Side-chain replacements in a minibinder against an ArsR family regulator

The target was an ArsR family transcriptional regulator from Anaerolinea, or possibly one domain of it: MRTKKVKEESIFETQAGVFKLLAHPARLKILALLREGEECVCHMEAMLGYRQAYLSQQLALLREAGVLEMRREGWNVYYRVARPEVYAIIDAAHSVGGSLDDLRRWEEKKKTCECPKCCRARGETPSGEETPLTLAE

The starting design was a helical minibinder of 67 residues: HFELIEELFKKYSPEEVFKILAEKAEDILDEFAKENKLSKYRKSQIADIAFLYIYDTLKYFLKELEQ

The predicted pose of the binder on its target:
């Protein structure tokens, strides 16, 4: 949920806002993917299986809250975690009842991910990157 | 200028407006990519930029509506 404005701040309302932000499986999965560094949206789509519009909605919520920041490099958009403190909360929750099945599944999906980073890790040339984006041409 | 966007904001929250526009844009881009035989990666690049543009435009209109 996006908070339109913060009025009378109690420390508890601020804390509740943090928990509310994190109480969403899609946002937790995004944060899990970003733990090792920045990633492009294509990689996150491949790993998570969400439509890109939905993924973009979740990324916008995390960015508005200041948890993520983005950078643009040419035609590529990358996200990274700006507030790694959230992982302490997530790790505590994982200790209560986490599962490792998602992590194993992501390692398998990396084998077929077409993003430049995954292709280079396999010693391959990214599909579709051999030609620059040429719509203006 | 504000009339169409203002009507959307009267009916939907800003979060919902972004969802509606982003989903429509992705549908259009899916057809565009199919017709032009774009790779998934190239479509993803175009979509990311389109979503940022939509988001920035909506934030601009929200500021104008508050004034």
């Amino acid at each position: 949920m996006r908070t339109k404005k913060v009025k009378e701040e109690s420390i508890f309302e601020t804390q509740a806002g943090v928990f509310k932000l994190l109480a969403h499986p899609a946002r937790l999965k995004i944060l899990a993917l970003l733990r090792e560094g920045e990633e492009c949206v294509c990689h996150m789509e491949a790993m998570l299986g969400y439509r890109q519009a939905y993924l973009s909605q979740q990324l916008a919520l995390l960015r508005e809250a200041g948890v993520l920041e983005m950078r643009r490099e040419g035609w590529n958009v990358y996200y990274r975690v700006a507030r790694p403190e959230v992982y302490a909360i997530i790790d505590a929750a994982h200790s209560v009842g986490g599962s490792l099945d998602d992590l194993r599944r992501w390692e398998e999906k990396k084998k077929t991910c077409e993003c430049p980073k995954c292709c280079r890790a396999r010693g391959e040339t990214p599909s579709g990157e051999e030609t620059p984006l040429t719509l203006a041409e | 200028h504000f009339e169409l966007i203002e009507e959307l904001f009267k009916k939907y929250s800003p979060e919902e407006v972004f969802k509606i526009l982003a989903e429509k844009a992705e549908d259009i881009l899916d057809e565009f990519a199919k017709e032009n035989k774009l790779s998934k990666y190239r479509k993803s690049q175009i979509a990311d930029i389109a979503f940022l543009y939509i988001y920035d435009t909506l934030k601009y209109f929200l500021k104008e509506l508050e004034q």

The site comprised a helical stretch of the target from Gln52 to Glu64, the preceding Arg51, and a neighbouring surface that included Val41, Glu45 and the strand residues Met70 and Val77. The binder met it with its second and third helices. All structures and changes in binding were predicted computationally, and none was confirmed by measurement.

The binder was first altered by replacing phenylalanine 18 with isoleucine, and its predicted grip was loosened. Phe18 had rested against the target's Gln57. The variant could not be placed on the target with confidence, so the cause remained uncertain, and phenylalanine was retained.

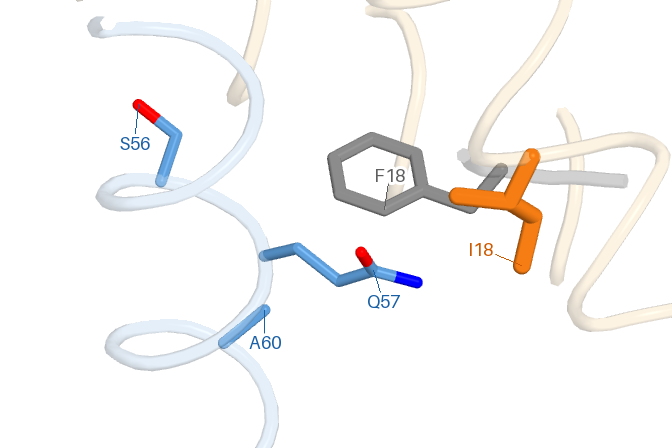
Phenylalanine 18 (gray) to isoleucine (orange), with the target's Ser56, Gln57 and Ala60 in blue. Only one of the repeated predictions is pictured each time, with dashes for its possible hydrogen bonds; the description keeps to bonds found in a majority of the models.

Replacing aspartate 48 with serine was predicted to be highly beneficial. Both residues lay against the target's Val41 and Val77, and serine gave up a side-chain hydrogen bond to its Gln52. The binder's Ser44 gained a hydrogen bond to target Glu45, and Tyr41 reached target Glu114 and Cys115. Removing a charge from beside the valines, where it would be poorly hydrated, probably explained the gain. This variant became the current lead.

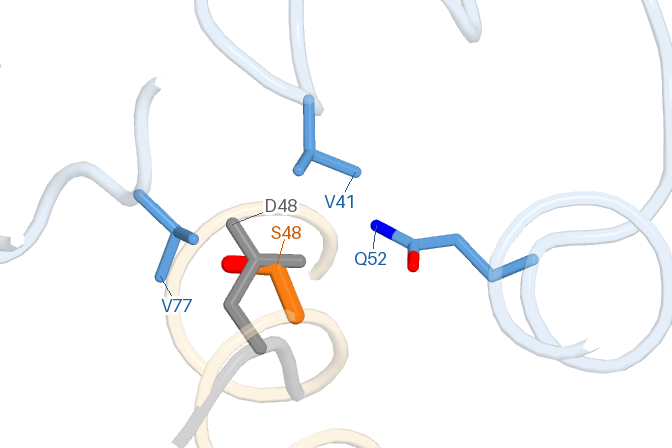
Aspartate 48 to serine, with the target's Val41, Gln52 and Val77.

In the glutamate 26 to asparagine variant, modelled binding was weaker than in the current lead. Glu26 had lain against the target's Arg51 and hydrogen-bonded to the backbone of Gln52 and Ala53. Asparagine, shorter and uncharged, kept none of these contacts, and the lead stood.

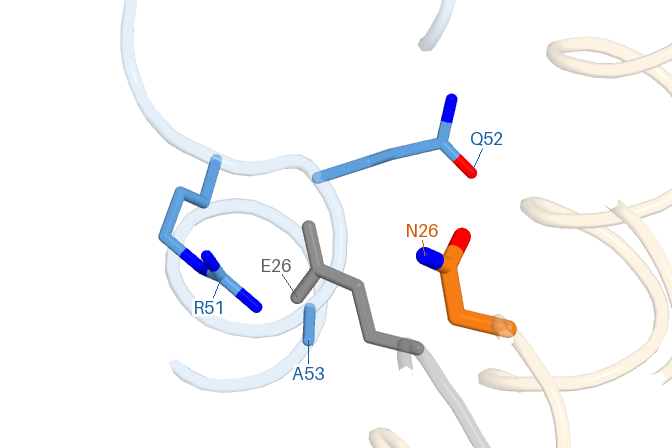
Glutamate 26 to asparagine, with the target's Arg51, Gln52 and Ala53.

With phenylalanine 32 changed to leucine, the binder was predicted to underperform the lead. Neither residue touched the target consistently, although the binder's Tyr41 lost its contacts with target Glu114 and Cys115. The contacts offered no clear explanation, and Phe32 was kept.

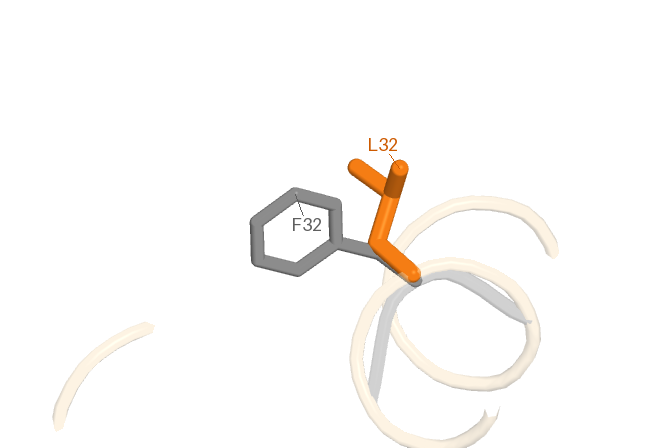
Phenylalanine 32 to leucine, with the earlier binder overlaid on the new pose and no target residue near enough to draw.

Changing lysine 19 to leucine tightened the predicted grip. Lys19 had no lasting contact in the lead, whereas leucine settled against the target's Ala53, Tyr54 and Gln57, a patch whose methyl group and aromatic ring plausibly suited a nonpolar partner. The binder's Phe18 also reached target Ser56, while its Asp56 lost a salt bridge to Arg63. Leu19 joined Ser48 in the lead.

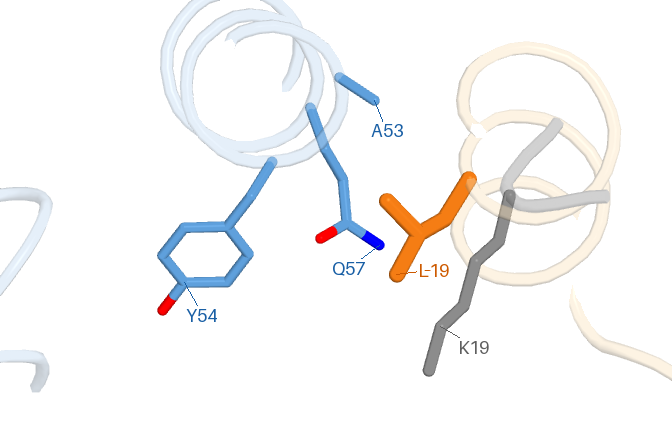
Lysine 19 to leucine, with the target's Ala53, Tyr54 and Gln57.

The glutamate 26 to leucine variant was computed to be severely detrimental and was discarded. Leucine could supply neither the salt bridge to the target's Arg51 nor the hydrogen bonds to the backbone of Gln52 and Ala53. The binder's Glu23 formed a bridge to Arg51, but Asp27 lost its own.

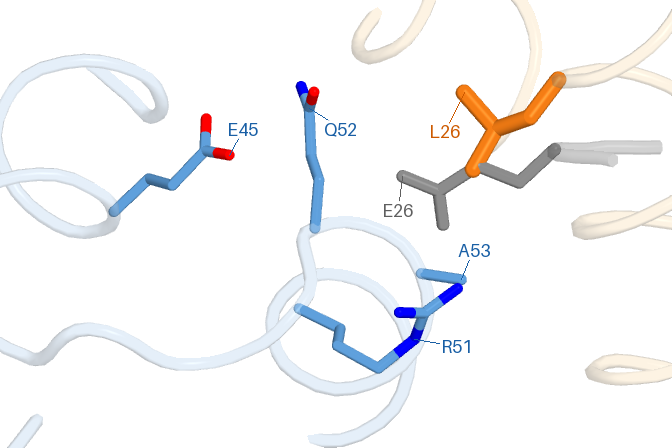
Glutamate 26 to leucine, with the target's Glu45, Arg51, Gln52 and Ala53.

In the glutamate 15 to serine variant, the expected bond with the target was stronger than in the lead. Serine preserved a backbone hydrogen bond to the target's Gln57 and the contact with Leu61. Its hydroxyl added a side-chain hydrogen bond to Gln57, the likely source of the improvement. Ser15 was carried forward.

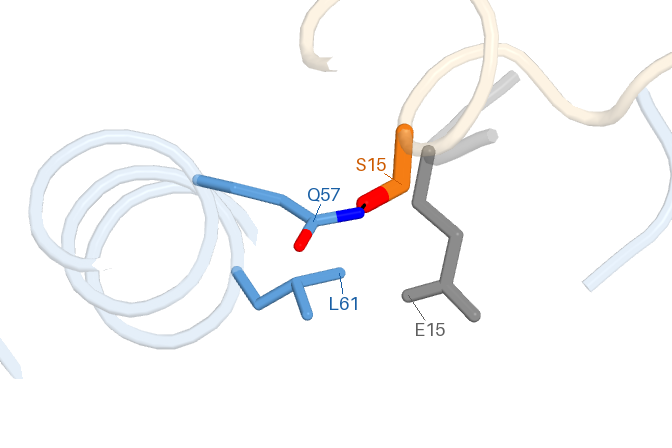
Glutamate 15 to serine, with the target's Gln57 and Leu61.

With glutamate 66 shortened to aspartate, the binder was predicted to perform like the lead, which therefore stood. Neither residue engaged the target from this position near the binder's C-terminus, and the loss of contact between binder Tyr41 and target Glu114 had no evident cost.

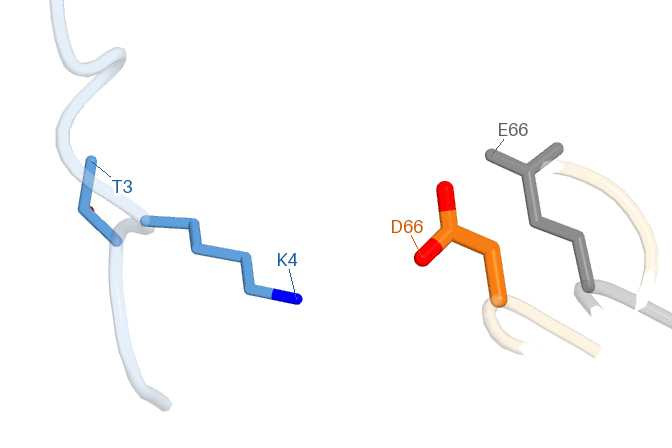
Glutamate 66 to aspartate, with the target's Thr3 and Lys4.

Replacing serine 44 with lysine loosened the modelled grip. Lysine formed a salt bridge with the target's Glu45, but gave up serine's side-chain hydrogen bonds to Glu45 and Gln52 and its contact with Cys42. The binder's Ser15, Phe18 and Ala22 also lost contacts, suggesting that the longer side chain had shifted the binder. Serine was retained.

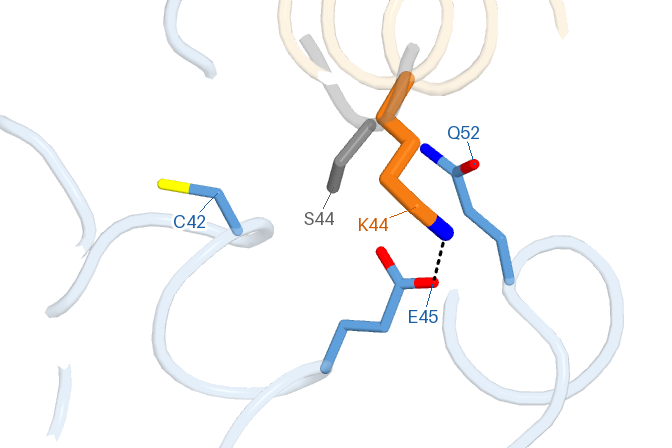
Serine 44 to lysine, with the target's Cys42, Glu45 and Gln52.

Replacing glutamate 26 with phenylalanine was predicted to be severely detrimental and was not adopted. The ring only grazed the target's Gln52, and the salt bridge and backbone hydrogen bonds of Glu26 disappeared. Together with asparagine and leucine, this implied that the position needed the reach and charge of glutamate, despite the like charge of target Glu45 nearby.

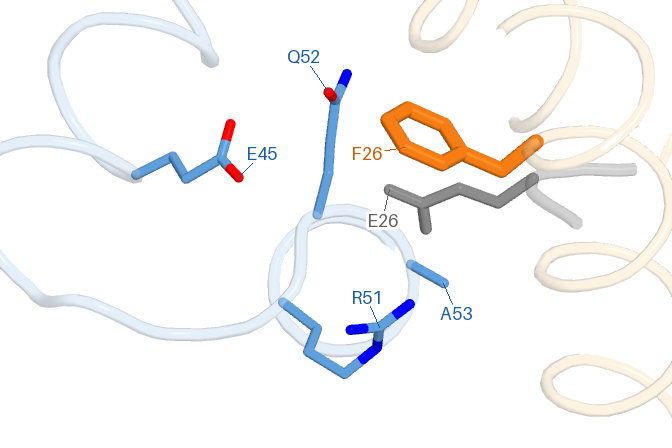
Glutamate 26 to phenylalanine, with the target's Glu45, Arg51, Gln52 and Ala53.

In the serine 48 to tyrosine variant, computed binding was about as strong as in the lead, which kept serine. Tyrosine left the target's Val77 but still met Val41, spread across Cys42 and Gln52, and hydrogen-bonded to Glu45. Since so large a residue was tolerated, the earlier gain at this position more probably reflected lost charge than reduced size.

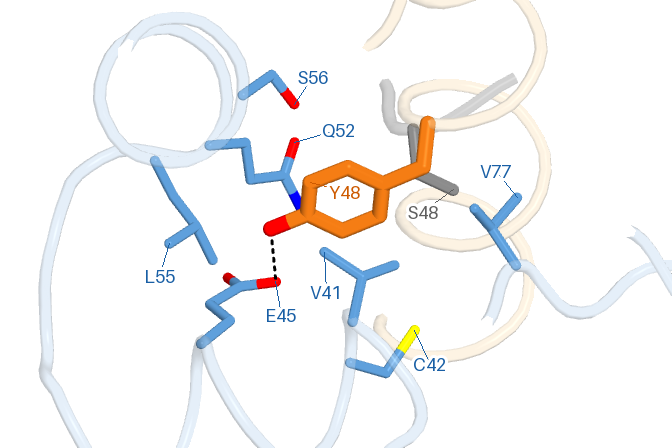
Serine 48 to tyrosine, with target residues including Val41, Cys42, Glu45 and Gln52.

With tyrosine 41 changed to leucine, the binder's predicted performance matched the lead's. Leucine stayed against the target's Cys42, Glu114 and Pro116, but lost Cys115 and the hydrogen bond to Asn76. Nonpolar contact thus appeared sufficient here, although Tyr41 remained in the lead.

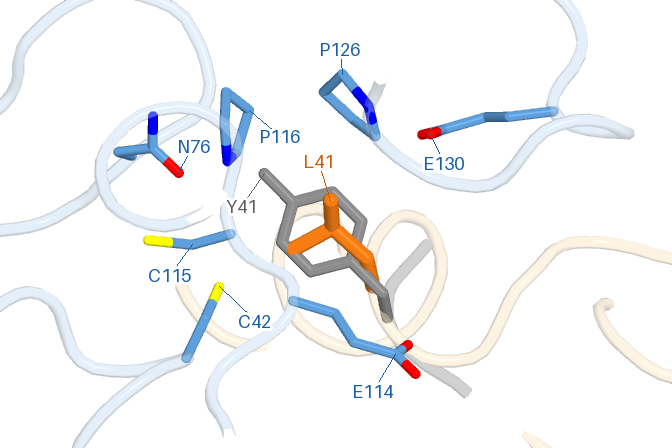
Tyrosine 41 to leucine, with target residues including Cys42, Asn76, Glu114, Cys115 and Pro116.

Changing leucine 19 to glutamine weakened the predicted grip. Glutamine still touched the target's Gln57 but, like the original lysine, did not engage Ala53 or Tyr54. This supported the inference that the patch favored a hydrophobic side chain, and leucine was kept.

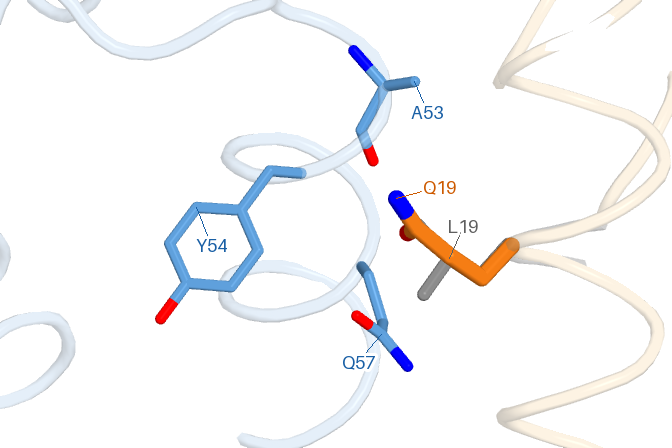
Leucine 19 to glutamine, with the target's Ala53, Tyr54 and Gln57.

The glutamate 66 to lysine variant was computed to be inconsequential and was set aside. The position stayed out of contact even with its charge reversed. A hydrogen bond from the binder's Tyr53 to the target's Arg72 lapsed without apparent penalty.

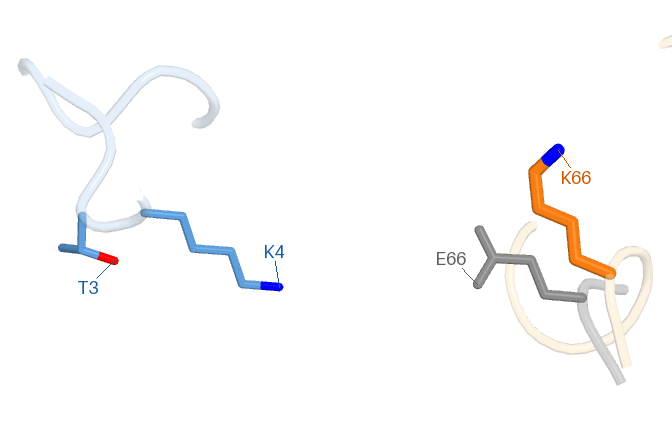
Glutamate 66 to lysine, with the target's Thr3 and Lys4.

In the alanine 47 to leucine variant, the modelled bond was about as strong as in the lead, so alanine stayed. Leucine made fuller contact with the target's Gln52, which alanine had only brushed. Any benefit may have been offset elsewhere, as the binder's Tyr53 and Tyr55 lost contacts with target Arg72 and Glu64, respectively.

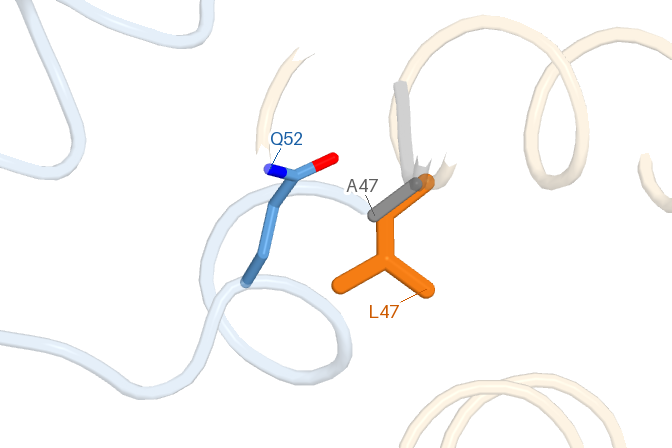
Alanine 47 to leucine, with the target's Gln52.

With glutamate 16 changed to lysine, the binder was expected to perform like the lead, which was unchanged. Both residues merely skimmed the target's Gln57, so charge seemed to matter little at this edge of the interface.

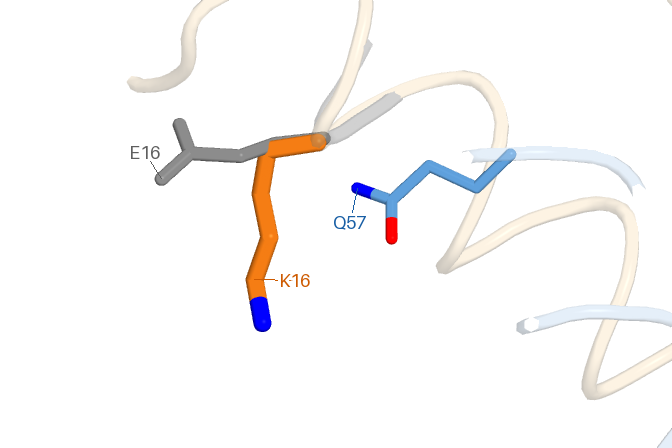
Glutamate 16 to lysine, with the target's Gln57.

Replacing phenylalanine 51 with methionine left the predicted grip much as it was. Methionine lost contact with the target's Gln52 but still covered Ala53 and Ser56, suggesting that a flexible nonpolar chain could stand in for the ring. Phe51 was retained.

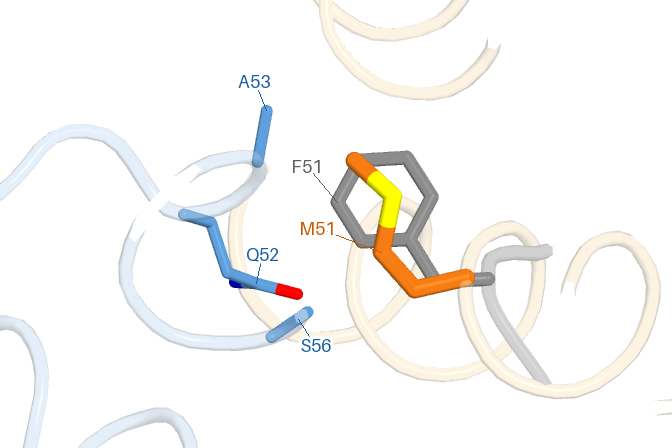
Phenylalanine 51 to methionine, with the target's Gln52, Ala53 and Ser56.

The best design overall combined aspartate 48 to serine, lysine 19 to leucine and glutamate 15 to serine. It was predicted to bind far better than the starting design, with a confidently modelled interface.

Its sequence was: HFELIEELFKKYSPSEVFLILAEKAEDILDEFAKENKLSKYRKSQIASIAFLYIYDTLKYFLKELEQ

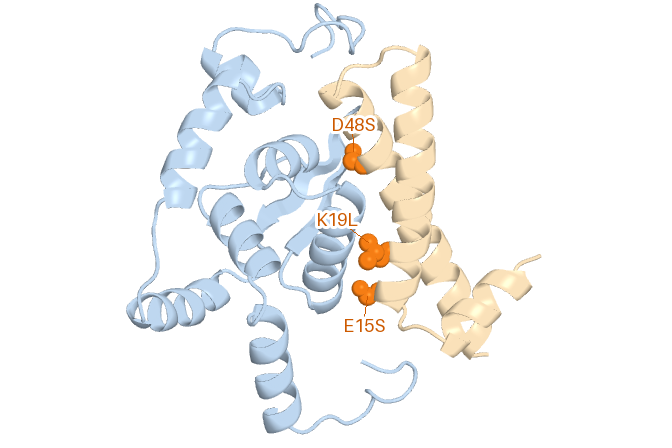
The final complex, with the target in pale blue, the binder in pale orange and the replaced side chains as orange spheres.

On the binder's second helix, the predictions favored glutamate at position 26, pairing with the target's Arg51 and the backbone of Gln52 and Ala53. They also favored hydrophobic leucine at 19 against target Ala53 and Tyr54, and serine at 15 and phenylalanine at 18 beside target Gln57. On the third helix, they favored an uncharged residue at 48, beside target Val41, and a small hydrogen-bonding residue at 44, facing target Glu45 and Gln52. Positions 41 and 51 accepted other sizeable nonpolar side chains, while 16, 47 and 66 were indifferent to the replacements tried.

The binder's Asp27 and Asp30 also paired with target Arg51, Leu52 covered target Met70 and Val77, and Tyr55 and Lys59 engaged target Glu64, but these positions were never varied. The predictions argued chiefly against aspartate at 48 and uncharged substitutes for Glu26. They also disfavored long polar residues at 19, lysine at 44, and aliphatic replacements for Phe18 or Phe32, even though the latter lay outside the interface.